# A helical minibinder against a RelE/ParE family toxin

The target is a type II toxin-antitoxin system RelE/ParE family toxin from Bacillota.

Target sequence: MNVYTYKTAGGKDLIIEFIQSLDKPEKAEGMLILKILKDGSSVELAKLKAERFDGAIWEIKFKNHNRIFFVFENENDIYLLHACKKQKNKTELKDKRLVFQRCKEMLKKR

Starting binder: NEDFEKELKEKMKKVEKAYRDLMEVVREIRRLLKKKGRKKFTSRERFELKSNYYGFLWRLKQLKNAIKEVEKALQ

Backbone model:
């Protein structure tokens, strides 16, 4: 699939930065998920723990409570919005607001 | 034998789960469509429909793969 990621105005890839901040086993799984999204077979893609999150937004869950939030933009286009580790409710609310805000920003650019 | 029967039952449970997950997305799409019986869809609503449709296609691939595992077990 074509994988697009949310980037700062300076071009920083926040998804890659989050994954690179993780402990070795989690980082390896996060990087493998990105590879599978880009280059994976139908079988590899189907094994990802992809779940509906809210409205148009989906999430891929991986090792140690990590998730990557995304939307399907087109048949072969996926847009990664945010990545985080599930924590207490306050952190979860901030992540949810950020995901929806970035989804809105993406829609505005269309 | 028991090993064959056990493996087939496990594979069929995965087929059933994949079907339920697929139908969840279909129900969401139906819900979005019912909402618009008399109104035009907004850009946000069209985007939500498209994203759920591509999610449906993803779930369909999962179901097809689970069915293939049953086919392998039957050989």
């Amino acid at each position: 699939m074509n994988v697009y990621t949310y980037k700062t105005a300076g071009g920083k890839d926040l998804i890659i930065e989050f994954i690179q901040s993780l402990d070795k086993p989690e980082k390896a799984e996060g990087m493998l998920i990105l590879k599978i999204l880009k280059d994976g077979s139908s079988v590899e893609l189907a094994k990802l723990k992809a779940e509906r999150f809210d409205g148009a937004i989906w999430e891929i869950k991986f090792k140690n409570h990590n998730r990557i939030f995304f939307v399907f933009e087109n048949e072969n286009d996926i847009y990664l919005l945010h990545a985080c580790k599930k924590q207490k409710n306050k952190t979860e609310l901030k992540d949810k607001r950020l995901v929806f805000q970035r989804c809105k920003e993406m829609l505005k650019k269309r | 034998n028991e090993d064959f029967e056990k493996e087939l039952k496990e594979k069929m449970k995965k087929v059933e789960k994949a079907y339920r997950d697929l139908m969840e997305v279909v129900r969401e799409i139906r819900r979005l469509l019912k909402k618009k019986g008399r109104k035009k869809f907004t850009s946000r609503e069209r985007f939500e429909l498209k994203s759920n449709y591509y999610g449906f296609l993803w779930r369909l691939k999962q179901l097809k793969n689970a069915i293939k595992e049953v086919e392998k077990a039957l050989q």

All structures and binding outcomes described here were computed, not measured.

## The binder's second helix

The first round combined S51→T, N52→D, Q62→L and N65→Y. The binder's S51, N52 and Q62 had hydrogen-bonded to the target's backbone at A56, G55 and A46 respectively. N52 also bonded to target R52, while N65 only grazed the surface. The set was predicted to hurt binding severely. No reliable pose emerged, possibly because several polar anchors were disturbed at once.

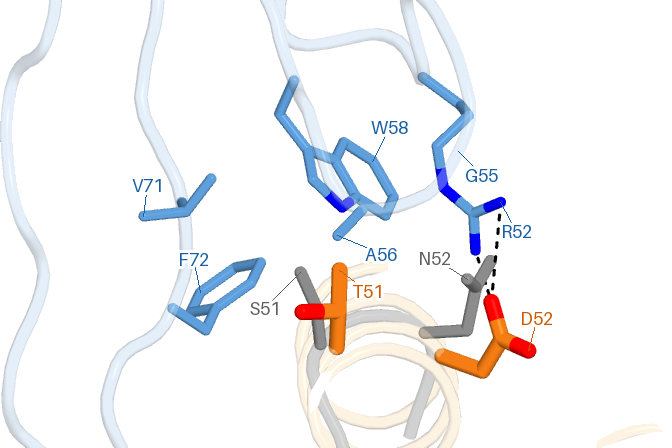
S51→T and N52→D near target R52, G55 and A56, with old side chains gray, new ones orange and target residues blue. Throughout, dashed lines are the polar contacts of just the one model drawn; some don't hold up in repeat predictions, and the text doesn't count them.

The second round, again on the starting design, made E24→A, S51→N, K61→R and Q62→E. Besides the two backbone partners, it changed binder E24, which had no lasting contact, and K61, which brushed target S42. The substitutions appeared to compromise predicted binding badly. The complex could not be placed with confidence; asparagine may have been too large for the serine's close fit.

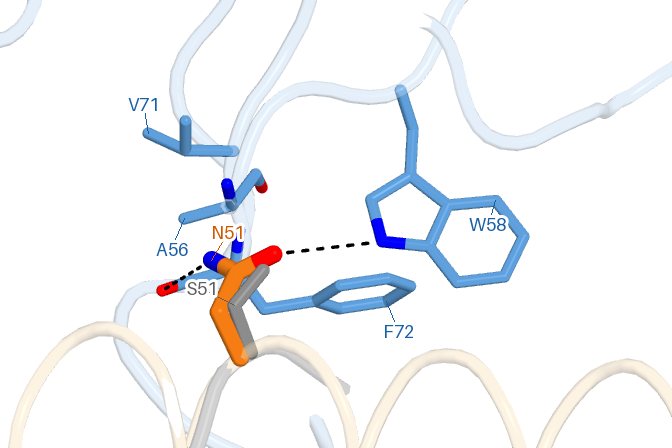
S51→N beside target A56, W58, V71 and F72.

Next came E28→D, E48→N, R59→Y and N65→D. Binder E28 lay outside the interface, E48 rested on target G55 and A56, and R59 touched target W58 while bonding to the backbone of A50. Modelled binding was judged about equivalent, and the starting design was retained. The new asparagine and tyrosine preserved their predecessors' contacts, and binder D65 bonded to target S42, but Q62 no longer nestled against target A46. Small gains and losses may have cancelled.

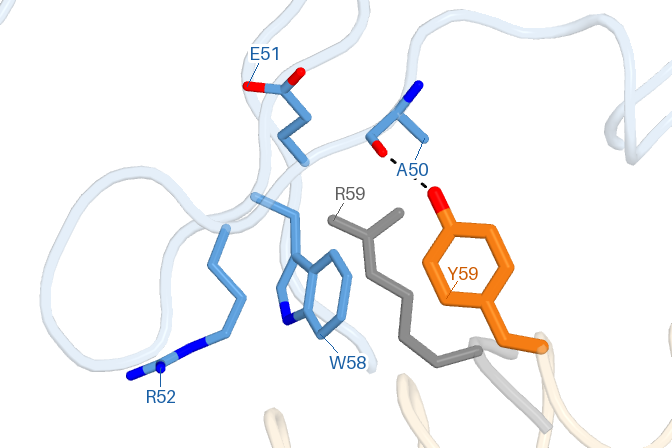
R59→Y among target A50, E51, R52 and W58.

## The patch around target L45 and F72

The fourth round introduced N52→S, G55→P, W58→F and Q62→V. The binder's W58 had covered target L37, L45, L48, A50 and F72, and its G55 lay lightly against target W58 and F72. After these substitutions, the binder was predicted to bind more loosely. The pose shifted, with the phenylalanine meeting target M1, L45 and F72, and the hydrogen bonds from binder positions 52 and 62 vanished. Their loss, and proline's tendency to distort a helix, probably outweighed new contacts elsewhere.

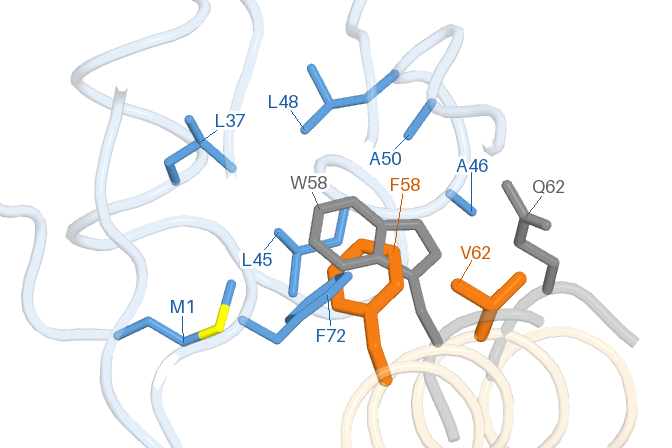
W58→F and Q62→V near target L45, A46, A50 and F72.

The fifth round tried V25→L, W58→L, N65→H and A66→R. Of the old binder residues, only the tryptophan had substantial contacts, although N65 skimmed target S42, V43 and A46. For this variant, predicted association was strongly favored over the starting design, and all four substitutions were carried forward. Binder L58 touched only target L45, H65 settled against A46 and K47, and L25 and R66 made no sustained contact. The smaller leucine may have let the helix seat better, though no substitution was tested alone.

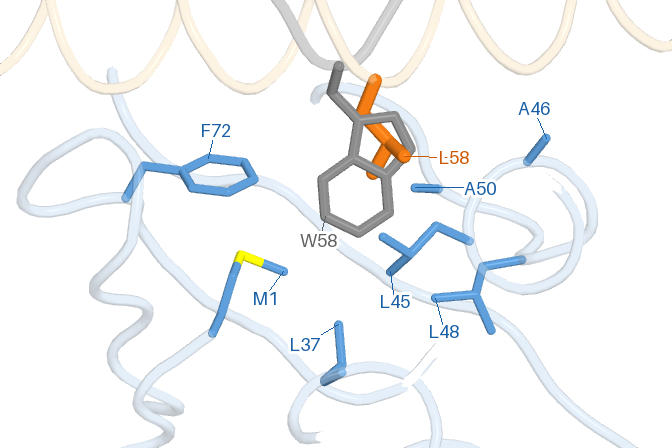
W58→L facing target L37, L45, L48, A50 and F72.

The sixth round added S51→A, L57→R, R59→Y and E69→L. In the best design so far, binder S51 bonded to the backbone of target A56 and F72, R59 leaned on target W58, and L57 and E69 were unengaged. The modelled interaction gained strength, and this variant became the best design so far. Binder R57 formed a salt bridge with target E75, A51 and Y59 stayed against target A56 and W58 respectively, and L58 now also reached A50 and F72. The charge pair and fuller packing plausibly offset the serine's lost hydrogen bonds.

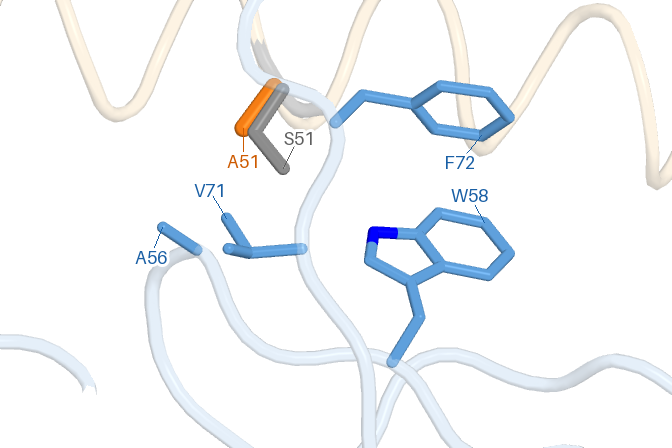
S51→A next to target A56, W58, V71 and F72.

## The nonpolar face from binder F47 to Y59

In the seventh round the substitutions were R44→M, F47→M, L58→E and Y59→F. Binder R44 had no regular partner, but F47 lay against target A56, V71, M106 and L107, and L58 and Y59 held the contacts just described. The combination was expected to harm binding greatly. No dependable complex was obtained. Burying glutamate among nonpolar side chains is costly, which offers one likely explanation.

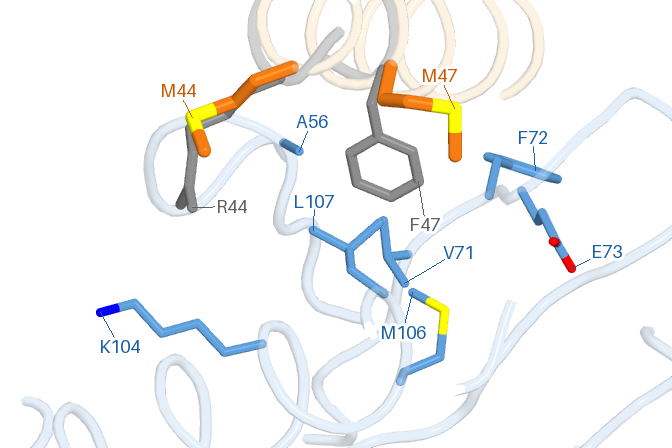
F47→M and R44→M, overlaid on the earlier pose, near target A56, V71, M106 and L107.

The eighth round made A51→D, Y54→I, L58→Q and H65→K. Binder Y54 had spanned target F72, N74 and E75, while A51, L58 and H65 met the target at A56, the L45 patch and A46 with K47, respectively. Computed binding appeared far weaker. The binder adopted a different pose, in which D51 touched target W58 and the other three new residues found no stable partner. Polar groups at two nonpolar contacts may have dislodged the helix.

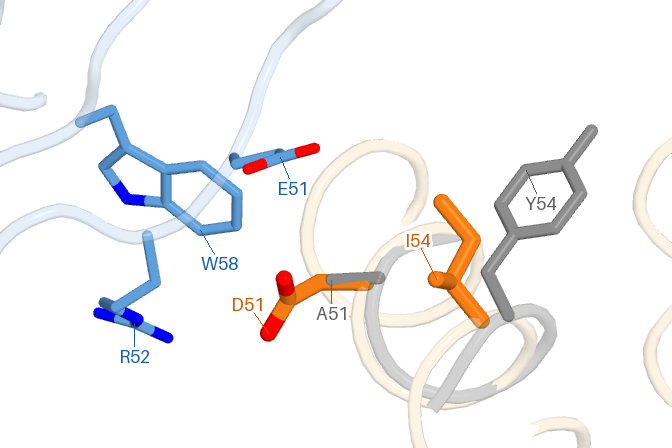
A51→D and Y54→I with target E51, R52 and W58, the old binder superimposed on the new pose.

The ninth round brought F47→Y, N52→K, G55→A and K61→A. Binder F47 occupied its nonpolar site, N52 hydrogen-bonded to target R52, W58 and the G55 backbone, G55 skirted target W58 and F72, and K61 touched target A46. Predicted binding was judged much worse than for the best design so far. The pose was uncertain. Lysine probably could not reproduce the asparagine's bonds, and would have brought positive charge near target R52.

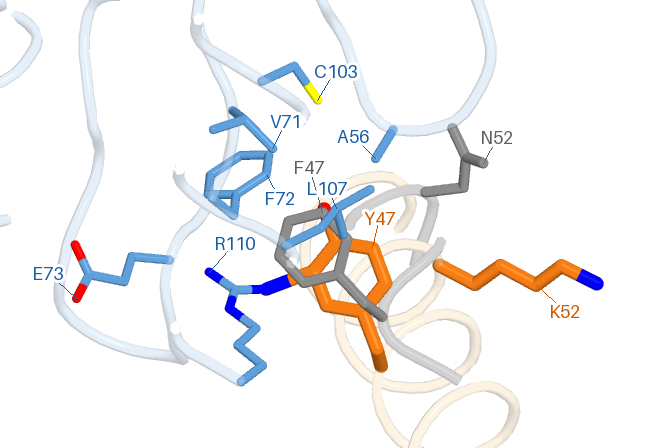
F47→Y and N52→K, shown with target A56, V71, C103, L107 and R110.

## The contacts near target A50 and R52

The tenth round tested G55→V, Y59→L, Q62→Y and H65→K. Binder Q62 had fitted among target A46, L48, K49 and A50, bonding to the A50 backbone. Binder G55 and Y59 lay by target W58, and H65 by A46 and K47. After the change, the binder was expected to hold far more loosely. Modelling gave no trustworthy arrangement; valine and tyrosine may have crowded spaces suited to glycine and glutamine.

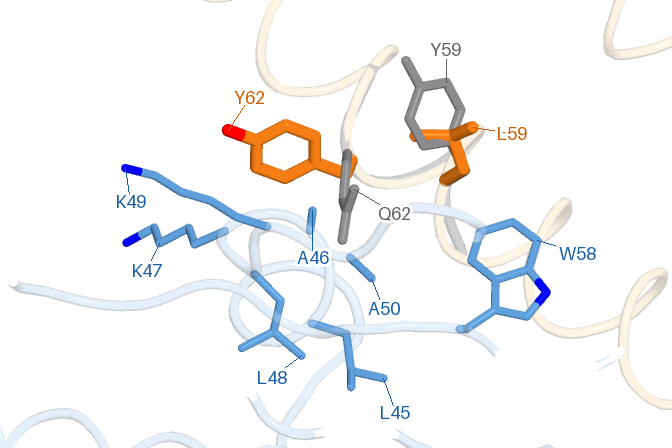
Q62→Y and Y59→L, placed on the earlier pose, beside target A46, L48, K49, A50 and W58.

The eleventh round combined E48→M, K50→F, N52→T and F56→L. Binder E48 now formed a salt bridge with target R52, which N52 and F56 also engaged, while binder K50 touched target N74. The variant's predicted association was strongly disfavored relative to the best design so far. Its placement was unresolved, perhaps because three partners of that arginine had changed together.

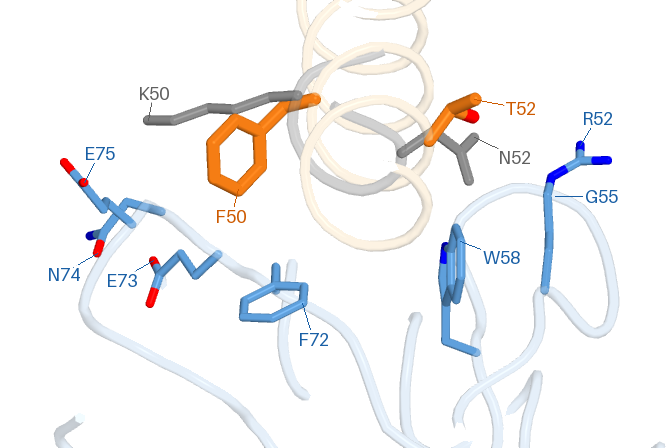
K50→F and N52→T, superimposed on the earlier pose, near target R52, G55, W58 and N74.

E48→F, N52→T, Q62→V and R66→Q made up the twelfth round. The first three replaced the binder's salt bridge to target R52 and its backbone partners at target G55 and A50; binder R66 had only brushed target K49. The computed interaction lost much of its strength. No convincing pose was found. Phenylalanine and valine side chains cannot make those polar links, a likely source of the loss.

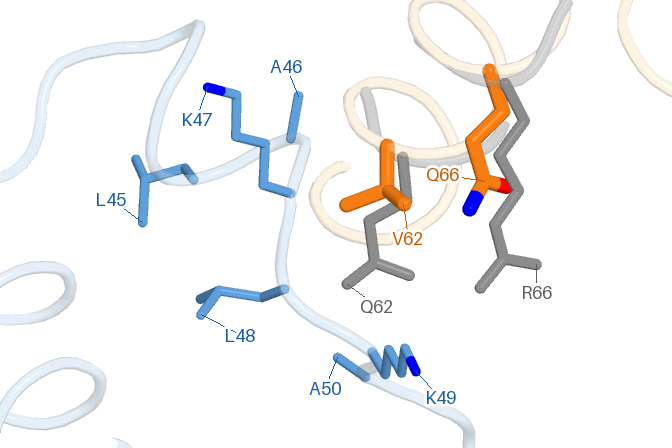
Q62→V and R66→Q, laid over the earlier pose, by target A46, L48, K49 and A50.

The thirteenth round repeated E48→F, N52→T and Q62→V, this time with F56→L, replacing a binder ring that lay against target R52 and W58. This set was predicted to damage binding heavily, and left the pose undefined. Since binder R66 was intact here and F56 had been intact in the previous round, the three shared substitutions were the likeliest cause.

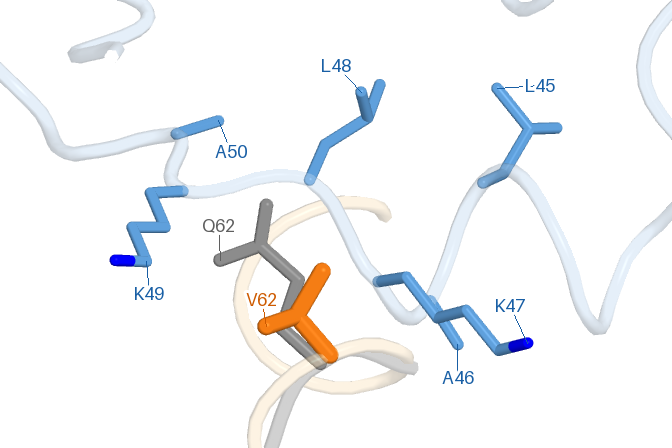
Q62→V, set into the earlier pose, among target A46, L48, K49 and A50.

## Around target A56 and F72

The fourteenth round made R44→K, F47→Y, Y54→E and Y59→F. Binder R44 was free, F47 met target A56, V71, M106 and L107, Y54 lay across F72, N74 and E75, and Y59 touched target W58. The substitutions appeared to undermine modelled binding severely. No pose could be trusted. Glutamate at binder position 54 would have removed a broad ring and faced the like charge of target E75, a plausible penalty.

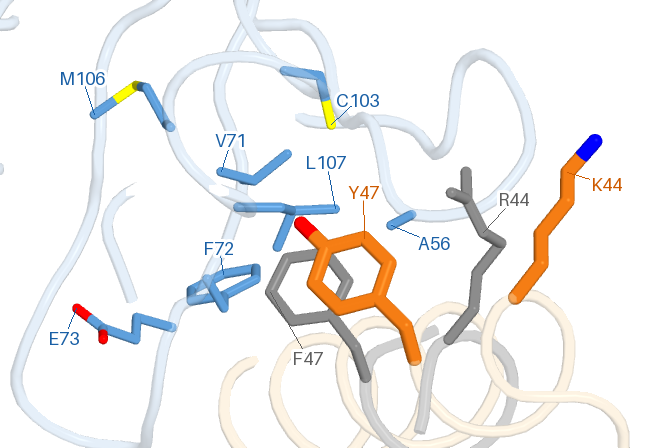
F47→Y and R44→K near target A56, V71, M106 and L107.

The fifteenth round paired F56→I with three returns to starting residues: A51→S, L58→W and H65→N. Binder F56 had touched target R52 and W58, A51 had met A56, L58 had covered L45, A50 and F72, and H65 had adjoined A46 and K47. Computed binding was judged far worse. The tryptophan reached target M1, A50, F70 and F72, and the serine bonded to the F72 backbone. However, binder I56 and N65 made only faint contact, and E48 lost its salt bridge. The larger ring may have unseated the helix, consistent with the fifth round.

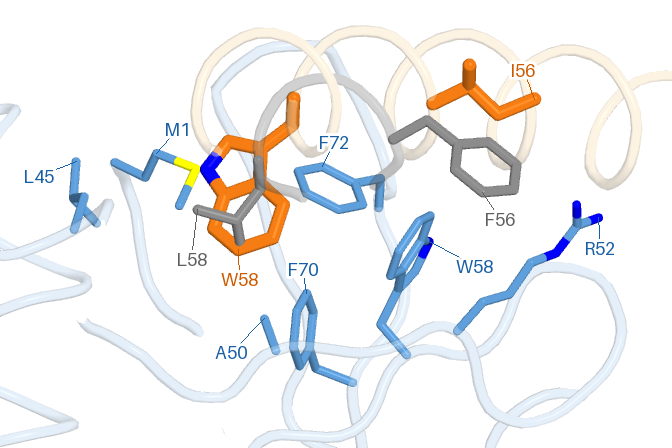
L58→W and F56→I with target M1, A50, R52, W58, F70 and F72.

The sixteenth round introduced E48→Y, A51→Y, Y59→L and Q62→V. Binder E48 had paired with target R52, A51 sat against A56, Y59 against W58, and Q62 bonded to the A50 backbone. After these substitutions, predicted binding was much looser. The binder had no credible placement, perhaps because tyrosine overfilled the alanine's space while two polar links were lost.

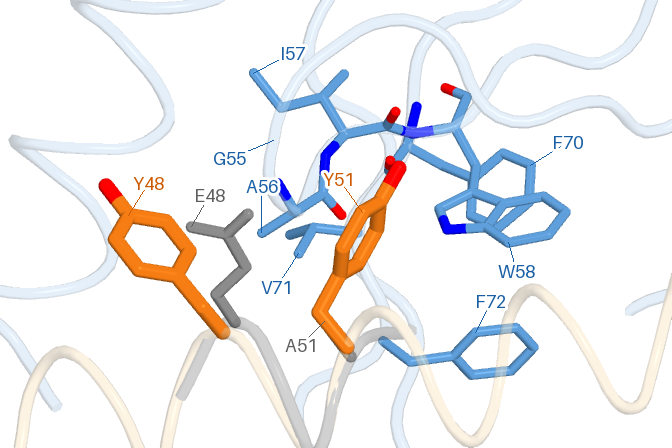
A51→Y and E48→Y, mapped onto the earlier pose, near target G55, A56, V71 and F72.

## The interface as a whole

The best design overall came from the sixth round. It carried V25→L, S51→A, L57→R, W58→L, R59→Y, N65→H, A66→R and E69→L, and had a confidently modelled interface with far better predicted binding than the start.

Final binder: NEDFEKELKEKMKKVEKAYRDLMELVREIRRLLKKKGRKKFTSRERFELKANYYGFRLYLKQLKHRIKLVEKALQ

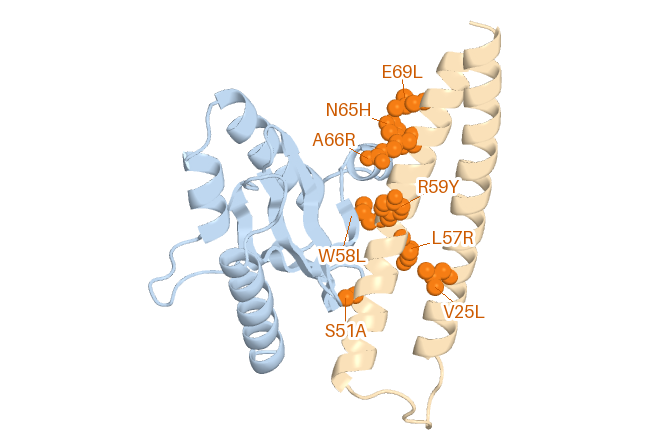
The final complex, with the target pale blue, the binder pale orange and side chains that differ from the start as orange spheres.

Because substitutions always came in groups, preferences at single positions remain inferences. The predictions favor one helix with a well-fitted nonpolar face: binder F47 against target V71, M106 and L107, Y54 across target F72, N74 and E75, and a medium-sized leucine at 58 against target L45, A50 and F72. They favor small residues at binder positions 51 and 55, and rings at 56 and 59 beside target W58, although arginine also served at 59.

Around this core, they favor matched polar partners: binder E48 and N52 for target R52, R57 for target E75, Q62 for the target's backbone at A50, and H65 against target A46 and K47. Every variant that replaced binder F47, N52, Y54 or Q62 fared worse in prediction. The models also argue against bulk at binder positions 51 and 55, and against a large ring or a polar side chain at 58.